The target was toluene monooxygenase, from bacteria.

Target sequence: MMSEEVAGVYDRVGPVLQAGTVTNAIIAAIKDLNKDVMVVDRGAYVRVLVPQCCVVTRSAIEKHLGRPFRFPGELETVMSAFKGSLQLNQEDAAWRFAVRTRKSG

Starting nanobody, numbered sequentially along the chain: QVQLVESGGGLVQAGGSLRLSCAASGILLSIYTVAWYRQDPGKQRALVARIFTTGYTFYDDSVKGRFTISRDNAKNTVHLQMNSLKPEDTAVYYCNALNADLFVEYWGQGTQVTVSS

The two are predicted to dock like this:
Amino acid sequence: MMSEEVAGVYDRVGPVLQAGTVTNAIIAAIKDLNKDVMVVDRGAYVRVLVPQCCVVTRSAIEKHLGRPFRFPGELETVMSAFKGSLQLNQEDAAWRFAVRTRKSG
Amino acid sequence: QVQLVESGGGLVQAGGSLRLSCAASGILLSIYTVAWYRQDPGKQRALVARIFTTGYTFYDDSVKGRFTISRDNAKNTVHLQMNSLKPEDTAVYYCNALNADLFVEYWGQGTQVTVSS
Repeated sequence: MMSEEVAGVYDRVGPVLQAGTVTNAIIAAIKDLNKDVMVVDRGAYVRVLVPQCCVVTRSAIEKHLGRPFRFPGELETVMSAFKGSLQLNQEDAAWRFAVRTRKSG
Repeated sequence: QVQLVESGGGLVQAGGSLRLSCAASGILLSIYTVAWYRQDPGKQRALVARIFTTGYTFYDDSVKGRFTISRDNAKNTVHLQMNSLKPEDTAVYYCNALNADLFVEYWGQGTQVTVSS
């Protein structure tokens, strides 16, 4: 049986976000919607990691931001990188741990 | 020494096209998120387009449908195809490469794009 520590290290997914007010709202929304959220602050960029699946919604971001949020465009503007397979639509984003690694170009 | 070198800028009339290139030495762009930023005099750099290591792309609303970012890993280059250019596209364009796992970021020196009426 693999330990939770080993699985958590290899299966963590989520965005890297440019620091700022929009990012603070996105991080708060991620914390509302996910368990075991790890936030690594590197100054200009903040890495957010969640085991297996990281999800965020337009409504959760708007709750923290206090204004309408252009989803996914404003998310895409501040997201400088990500880990996992990204699924993105007009209301939700999810980063999922892939069973097989994607071929890189 | 790591270098990002932009090329392909210049003067073009409105409605024309330019193809910007970002060539890297000292790093492999295939493991970097690469973006084009623009800078107007006295303003902060603004994101124009980004291509992630997965191939996912993002464009600022002002350039969607007109600009295309692409990656050529064999030549270690990234390109920005700029079509239907407008005077408001006039700016210095910078290539940016970020490896988010290592938090290493590089910038090129920029290339001028000037679009005349």

All structures and binding effects described here came from computational prediction, and none was measured.

## Round 1: Y56P

Y56, in the binder's CDR2, hydrogen-bonded to target E76 and rested against target L86. Its replacement with proline was predicted to be strongly deleterious, and the starting design remained the parent sequence.

P56 only grazed target F82. Binder R50 also lost its hydrogen bond to the backbone of target T77, and binder T54 came away from target F82. Proline lacks tyrosine's reach and restricts the backbone, so it probably disturbed the surrounding loop as well as removing local contacts.

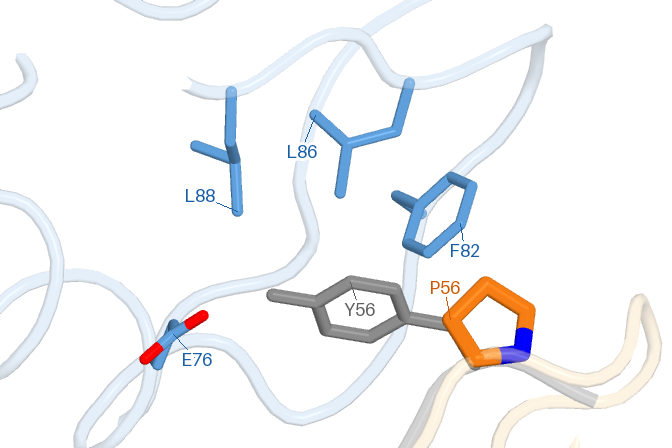
Y56P near target E76, F82, L86 and L88, with the old side chain in gray, the new one in orange and target residues in blue. Dashes in these pictures mark polar contacts in a single prediction; a bond that most other predictions lack is treated as absent in the text.

## Round 2: L98I

In CDR3, binder L98 lay against Y45 on a target strand. Exchanging it for isoleucine was predicted to impair binding severely, so leucine was kept.

I98 still touched target Y45, but binder F103 no longer did. Isoleucine has the same volume as leucine but branches closer to the backbone, which may have shifted the packing of CDR3. The contact changes were modest for so large an effect.

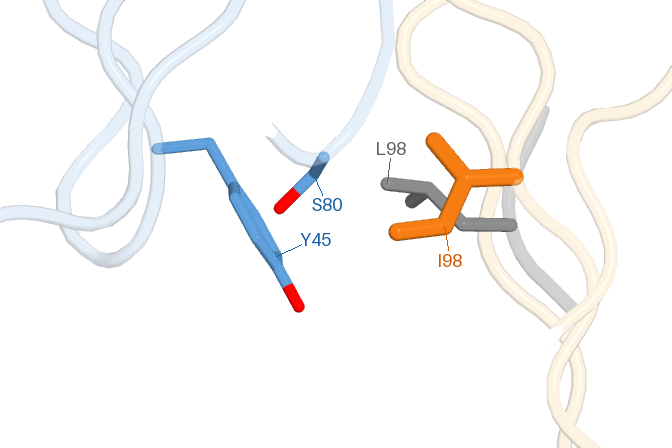
L98I beside target Y45 and S80.

## Round 3: Y56R

This round put arginine in place of binder Y56, the partner of target E76 and L86. The replacement was predicted to be deleterious and was not carried forward.

R56 lay against target F82 and L86 and formed no salt bridge with E76. A positive charge might seem a natural match for that glutamate, but the side chain settled among hydrophobic residues, where an unpaired charge was probably costly.

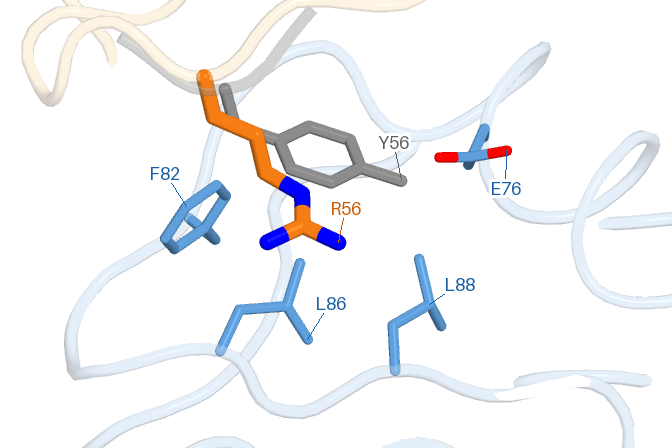
Y56R with target E76, F82, L86 and L88.

## Round 4: F58W, D101N and F103L

Three binder residues changed together. F58 in CDR2 had covered E76 and T77 on a target helix. In CDR3, D101 had formed a salt bridge with target R47, and F103 had leaned on target R42 and Y45. The combination was predicted to impair binding, leaving the parent sequence unchanged.

W58 retained contact with target E76 but not T77, while L103 left target Y45 and touched V16, R42 and R47. The salt bridge was gone, although the backbones of binder N101 and A100 hydrogen-bonded to target R47. The new contacts apparently did not make up for the old ones, but no single replacement could be blamed.

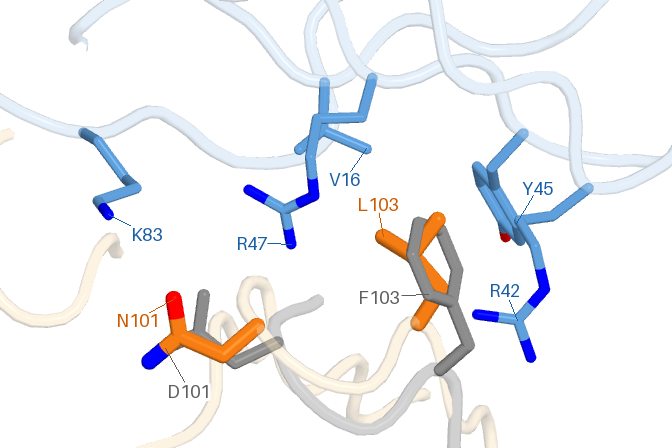
F103L and D101N among target V16, R42, Y45, R47 and K83.

## Round 5: Y56K

Lysine was tried at binder position 56, where tyrosine had contacted target E76 and L86. A large impairment of binding was predicted, and tyrosine stayed.

The variant could not be placed reliably on the target, so its contacts could not be interpreted. As with arginine, a flexible, positively charged side chain may have suited this largely hydrophobic patch poorly.

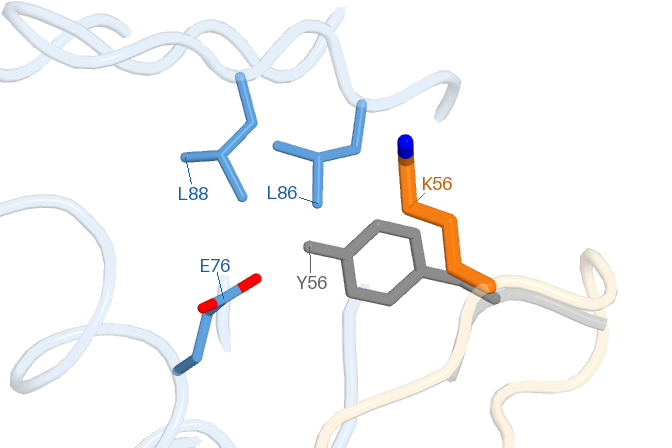
Y56K near target E76, L86 and L88.

## Round 6: F103A

The ring of binder F103 rested on target R42 and Y45. Trimming it to alanine was predicted to be deleterious, and the parent sequence was retained.

A103 made only marginal contact with those two residues, and binder F52 lost its contact with target S80. A methyl group probably could not replace the broad face that phenylalanine offered to the arginine and tyrosine side chains.

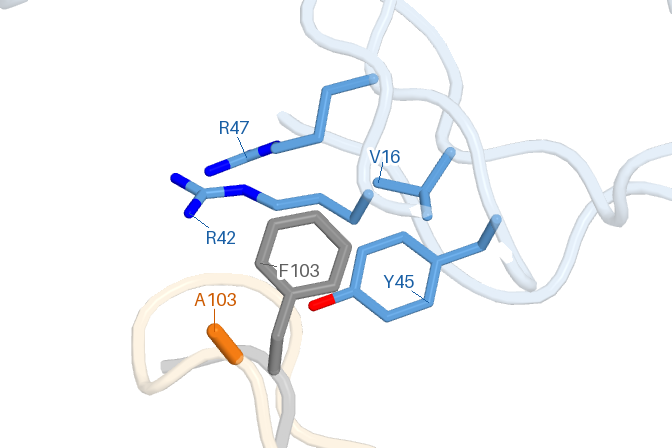
F103A with target V16, R42, Y45 and R47.

## Round 7: F58N

Binder F58, which lay across target E76 and T77, became asparagine. This replacement was predicted to impair binding greatly and was discarded.

N58 touched target E76 and hydrogen-bonded to its backbone, but no longer reached T77. Covering the helix surface was likely worth more than the added hydrogen bond, since a polar group must give up bonds to water to make one.

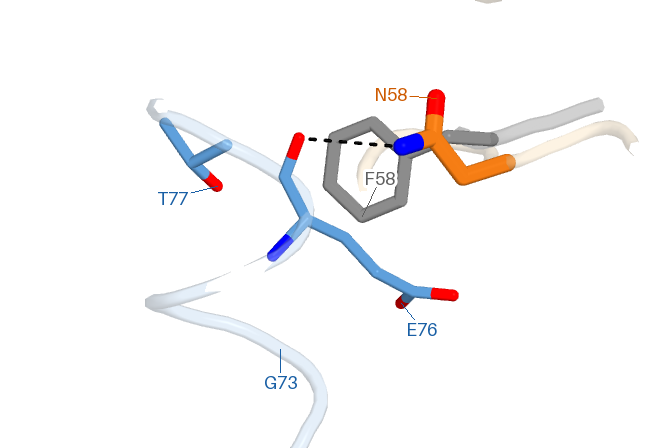
F58N beside target G73, E76 and T77.

## Round 8: F52Y, T54A and L98V

In CDR2, binder F52 sat against the target stretch M79, S80, A81 and F82, and binder T54 touched F82. In CDR3, binder L98 contacted target Y45. Replacing them with tyrosine, alanine and valine, respectively, was predicted to be highly deleterious, and none of the changes was kept.

Y52 gained a hydrogen bond to the backbone of target M79 but lost S80. A54 had no persistent partner, and V98 only brushed target Y45 and S80. Elsewhere, binder Y37 hydrogen-bonded to target Q18 and binder F103 reached target V40. Looser packing was a plausible cause, and valine shares the branching of the isoleucine in round 2, but the three effects could not be separated.

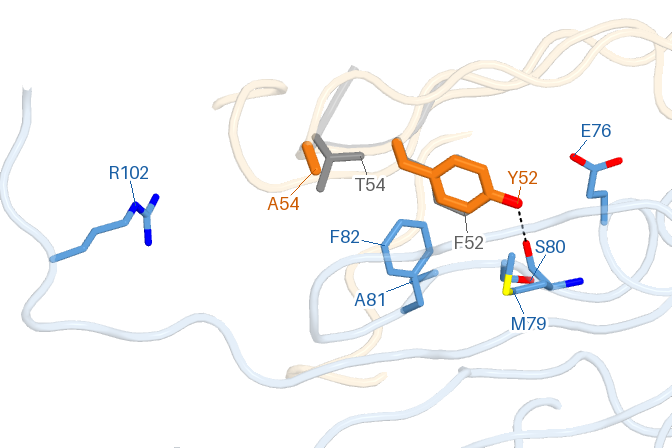
F52Y and T54A with target E76, M79, S80, A81, F82 and R102.

## Round 9: R50L

Binder R50, in CDR2, hydrogen-bonded to the backbone of target E76, T77 and M79 and also touched S80. Leucine here was predicted to cause a major impairment of binding, so arginine was retained.

No dependable bound arrangement emerged. Arginine can donate hydrogen bonds to several backbone carbonyls at once, such as those exposed where a helix ends. Leucine's side chain can donate none, so the replacement probably removed an anchor.

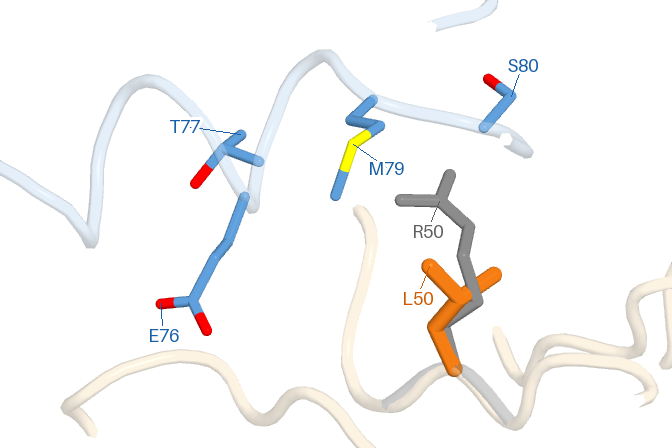
R50L, with the variant laid onto the earlier design's pose, near target E76, T77, M79 and S80.

## Round 10: Y56I

Isoleucine took the place of binder Y56, which had bonded to target E76 and packed against L86. The predicted effect was deleterious, and the parent sequence again stood.

I56 made only glancing contact with target F82 and L86. Binder F58 lost target T77 and met M79 and L88 instead. Hydrophobicity alone seemed insufficient here, perhaps because a side chain branched close to the backbone fitted the patch badly.

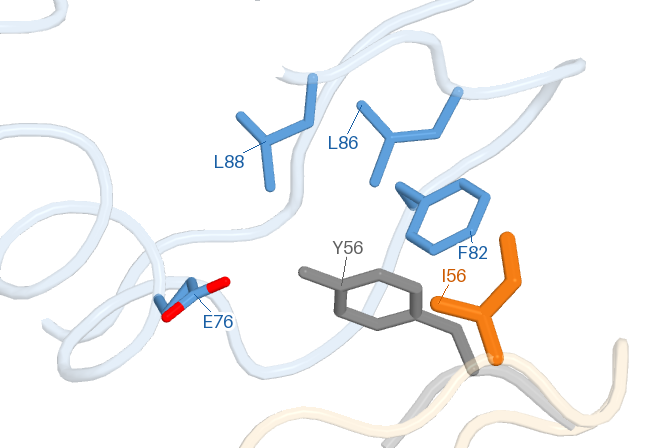
Y56I with target E76, F82, L86 and L88.

## Round 11: S30P, Y56W and F103N

This round altered all three binder CDRs. S30 in CDR1 had no lasting target contact, Y56 engaged target E76 and L86, and F103 rested on target R42 and Y45. Together, the replacements were predicted to be severely deleterious and were dropped.

The modelled complex was too uncertain to yield contacts. Losing the ring at position 103 may have contributed, as round 6 suggested, but the proline or the bulkier tryptophan could also have been responsible.

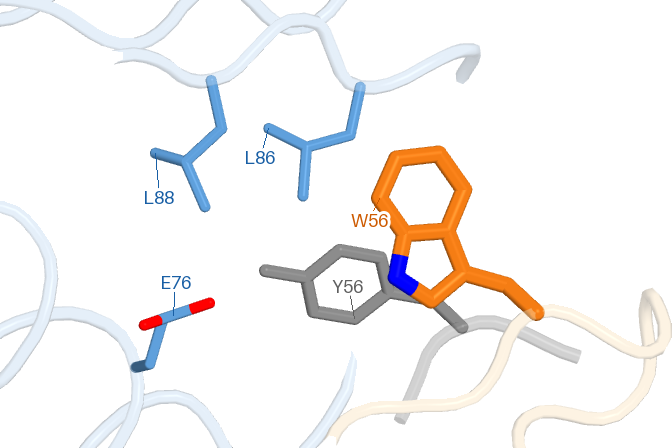
Y56W near target E76, L86 and L88.

## Round 12: I31D

Binder I31, in CDR1, made no consistent contact with the target. Its replacement with aspartate was predicted to improve binding, and this variant became the parent sequence.

D31 had no steady target partner either, but the backbone of binder A100 gained a hydrogen bond to target R47. The effect was presumably indirect, perhaps through loop conformation or overall charge. The contacts did not establish a mechanism.

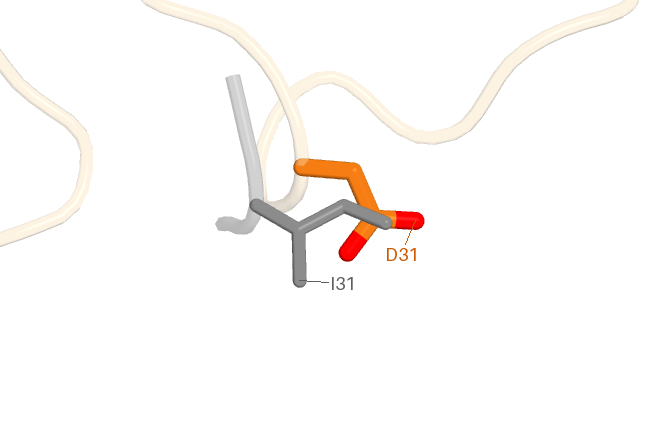
I31D, with no target residue close enough to be drawn.

## Round 13: L98F

On the parent sequence carrying I31D, binder L98, which contacted target Y45, was changed to phenylalanine. The replacement was predicted to be beneficial and was carried forward.

F98 kept target Y45 and extended to V16, S80 and A81. The larger, flat ring appeared to fill space that leucine had left open, linking the Y45 region to the strand already held by CDR2. Set beside the isoleucine result, this suggested that shape and reach mattered as well as hydrophobicity.

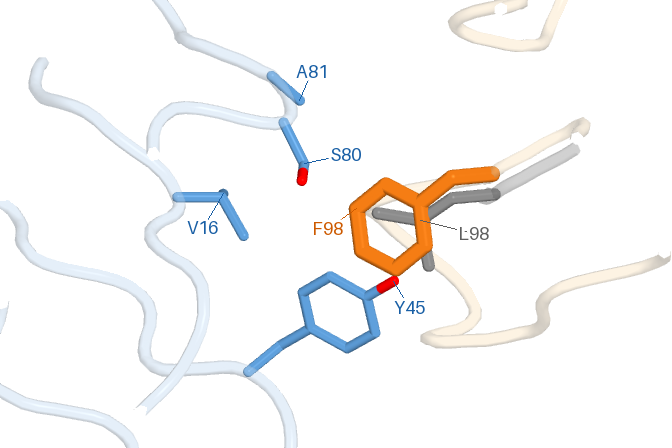
L98F among target V16, Y45, S80 and A81.

## Round 14: Y56L

In the parent sequence with I31D and L98F, binder Y56 hydrogen-bonded to target E76 and lay against L88. Leucine at this position was predicted to be neutral, and tyrosine was kept.

L56 packed against target F82, while binder T54 lost that residue and binder F52 lost target M79. The hydrogen bond to E76 therefore seemed dispensable when another side chain packed suitably. Leucine may have fitted better than isoleucine, although the two were tested on different parent sequences.

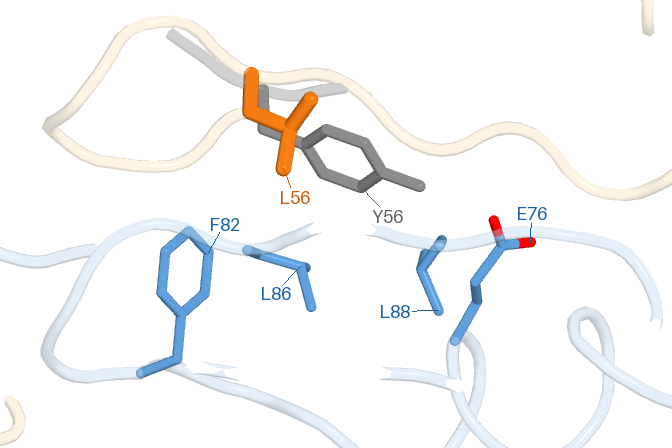
Y56L with target E76, F82, L86 and L88.

## Round 15: T54Y

Binder T54, which touched target F82, was enlarged to tyrosine. The change was predicted to impair binding and was not adopted.

Y54 scarcely contacted target F82, so the two rings did not form a useful stack. Unlike position 98, this site apparently offered no space that a large aromatic side chain could profitably fill.

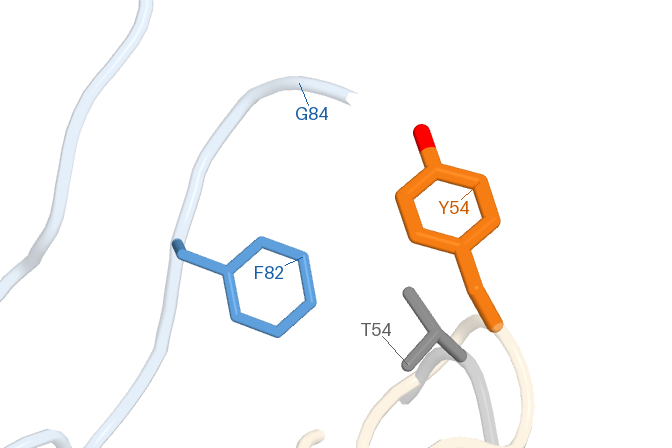
T54Y beside target F82 and G84.

## Round 16: Y32N, T54S and E105D

Binder Y32 in CDR1 had no stable target contact, T54 touched target F82, and E105 in CDR3 both hydrogen-bonded to and packed against target Y45. Replacing them with asparagine, serine and aspartate, respectively, was predicted to improve binding, and all three entered the parent sequence.

N32 remained without a steady partner, S54 only skimmed target F82, and D105 preserved both interactions with target Y45. Binder D101 lost its salt bridge with target R47, binder R50 lost its packing on target S80, and a hydrogen bond that the parent had made from binder Y37 to target Q18 disappeared. These contacts did not explain the gain, and no replacement could be credited individually.

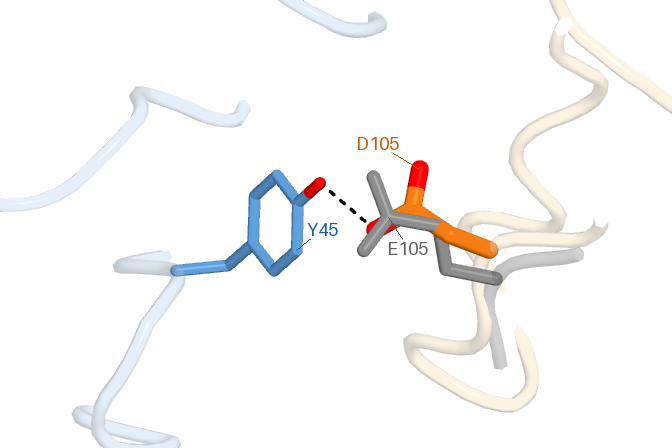
E105D beside target Y45.

## The resulting design

The best design carried I31D, Y32N, T54S, L98F and E105D. It was predicted to bind far better than the starting nanobody, with a confidently modelled interface.

Final sequence: QVQLVESGGGLVQAGGSLRLSCAASGILLSDNTVAWYRQDPGKQRALVARIFTSGYTFYDDSVKGRFTISRDNAKNTVHLQMNSLKPEDTAVYYCNAFNADLFVDYWGQGTQVTVSS

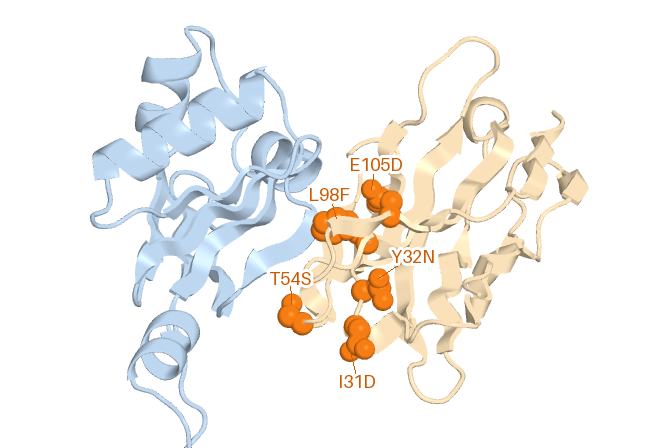
The whole final complex, with the target in pale blue, the binder in pale orange and the side chains that differ from the start as orange spheres.

## What the predictions favored

The target's E76 to F82 segment called for both backbone hydrogen bonding and broad packing. The predictions favored arginine at binder position 50 for the backbone of target E76, T77 and M79, and phenylalanine at binder position 58 to cover target E76 and T77. Binder F52 lay along target M79 to F82 but was never varied alone. Binder T33, bonded to the backbone of target S80, and framework D61, paired with target R70, were present from start to finish and went untested.

Beside target F82, L86 and L88, binder position 56 was best served by tyrosine or leucine, while proline, isoleucine, arginine and lysine were disfavored. Position 54 accommodated the small side chains of threonine and, in combination with other changes, serine, whereas tyrosine was predicted to impair binding.

Around target Y45, the predictions favored phenylalanine at binder position 98, reaching target V16, S80 and A81, and at position 103, against target R42, Y45 and R47. Either glutamate or aspartate at binder position 105 could hydrogen-bond to target Y45. The final design bonded to target R47 through the backbone of binder A100, without the original salt bridge. Aspartate at binder position 31 was also favored despite making no steady contact.

Beyond the unfavorable choices at positions 54 and 56, the predictions argued against removing binder R50, putting isoleucine at position 98, or shrinking the rings at positions 58 and 103, even where a smaller side chain gained a hydrogen bond.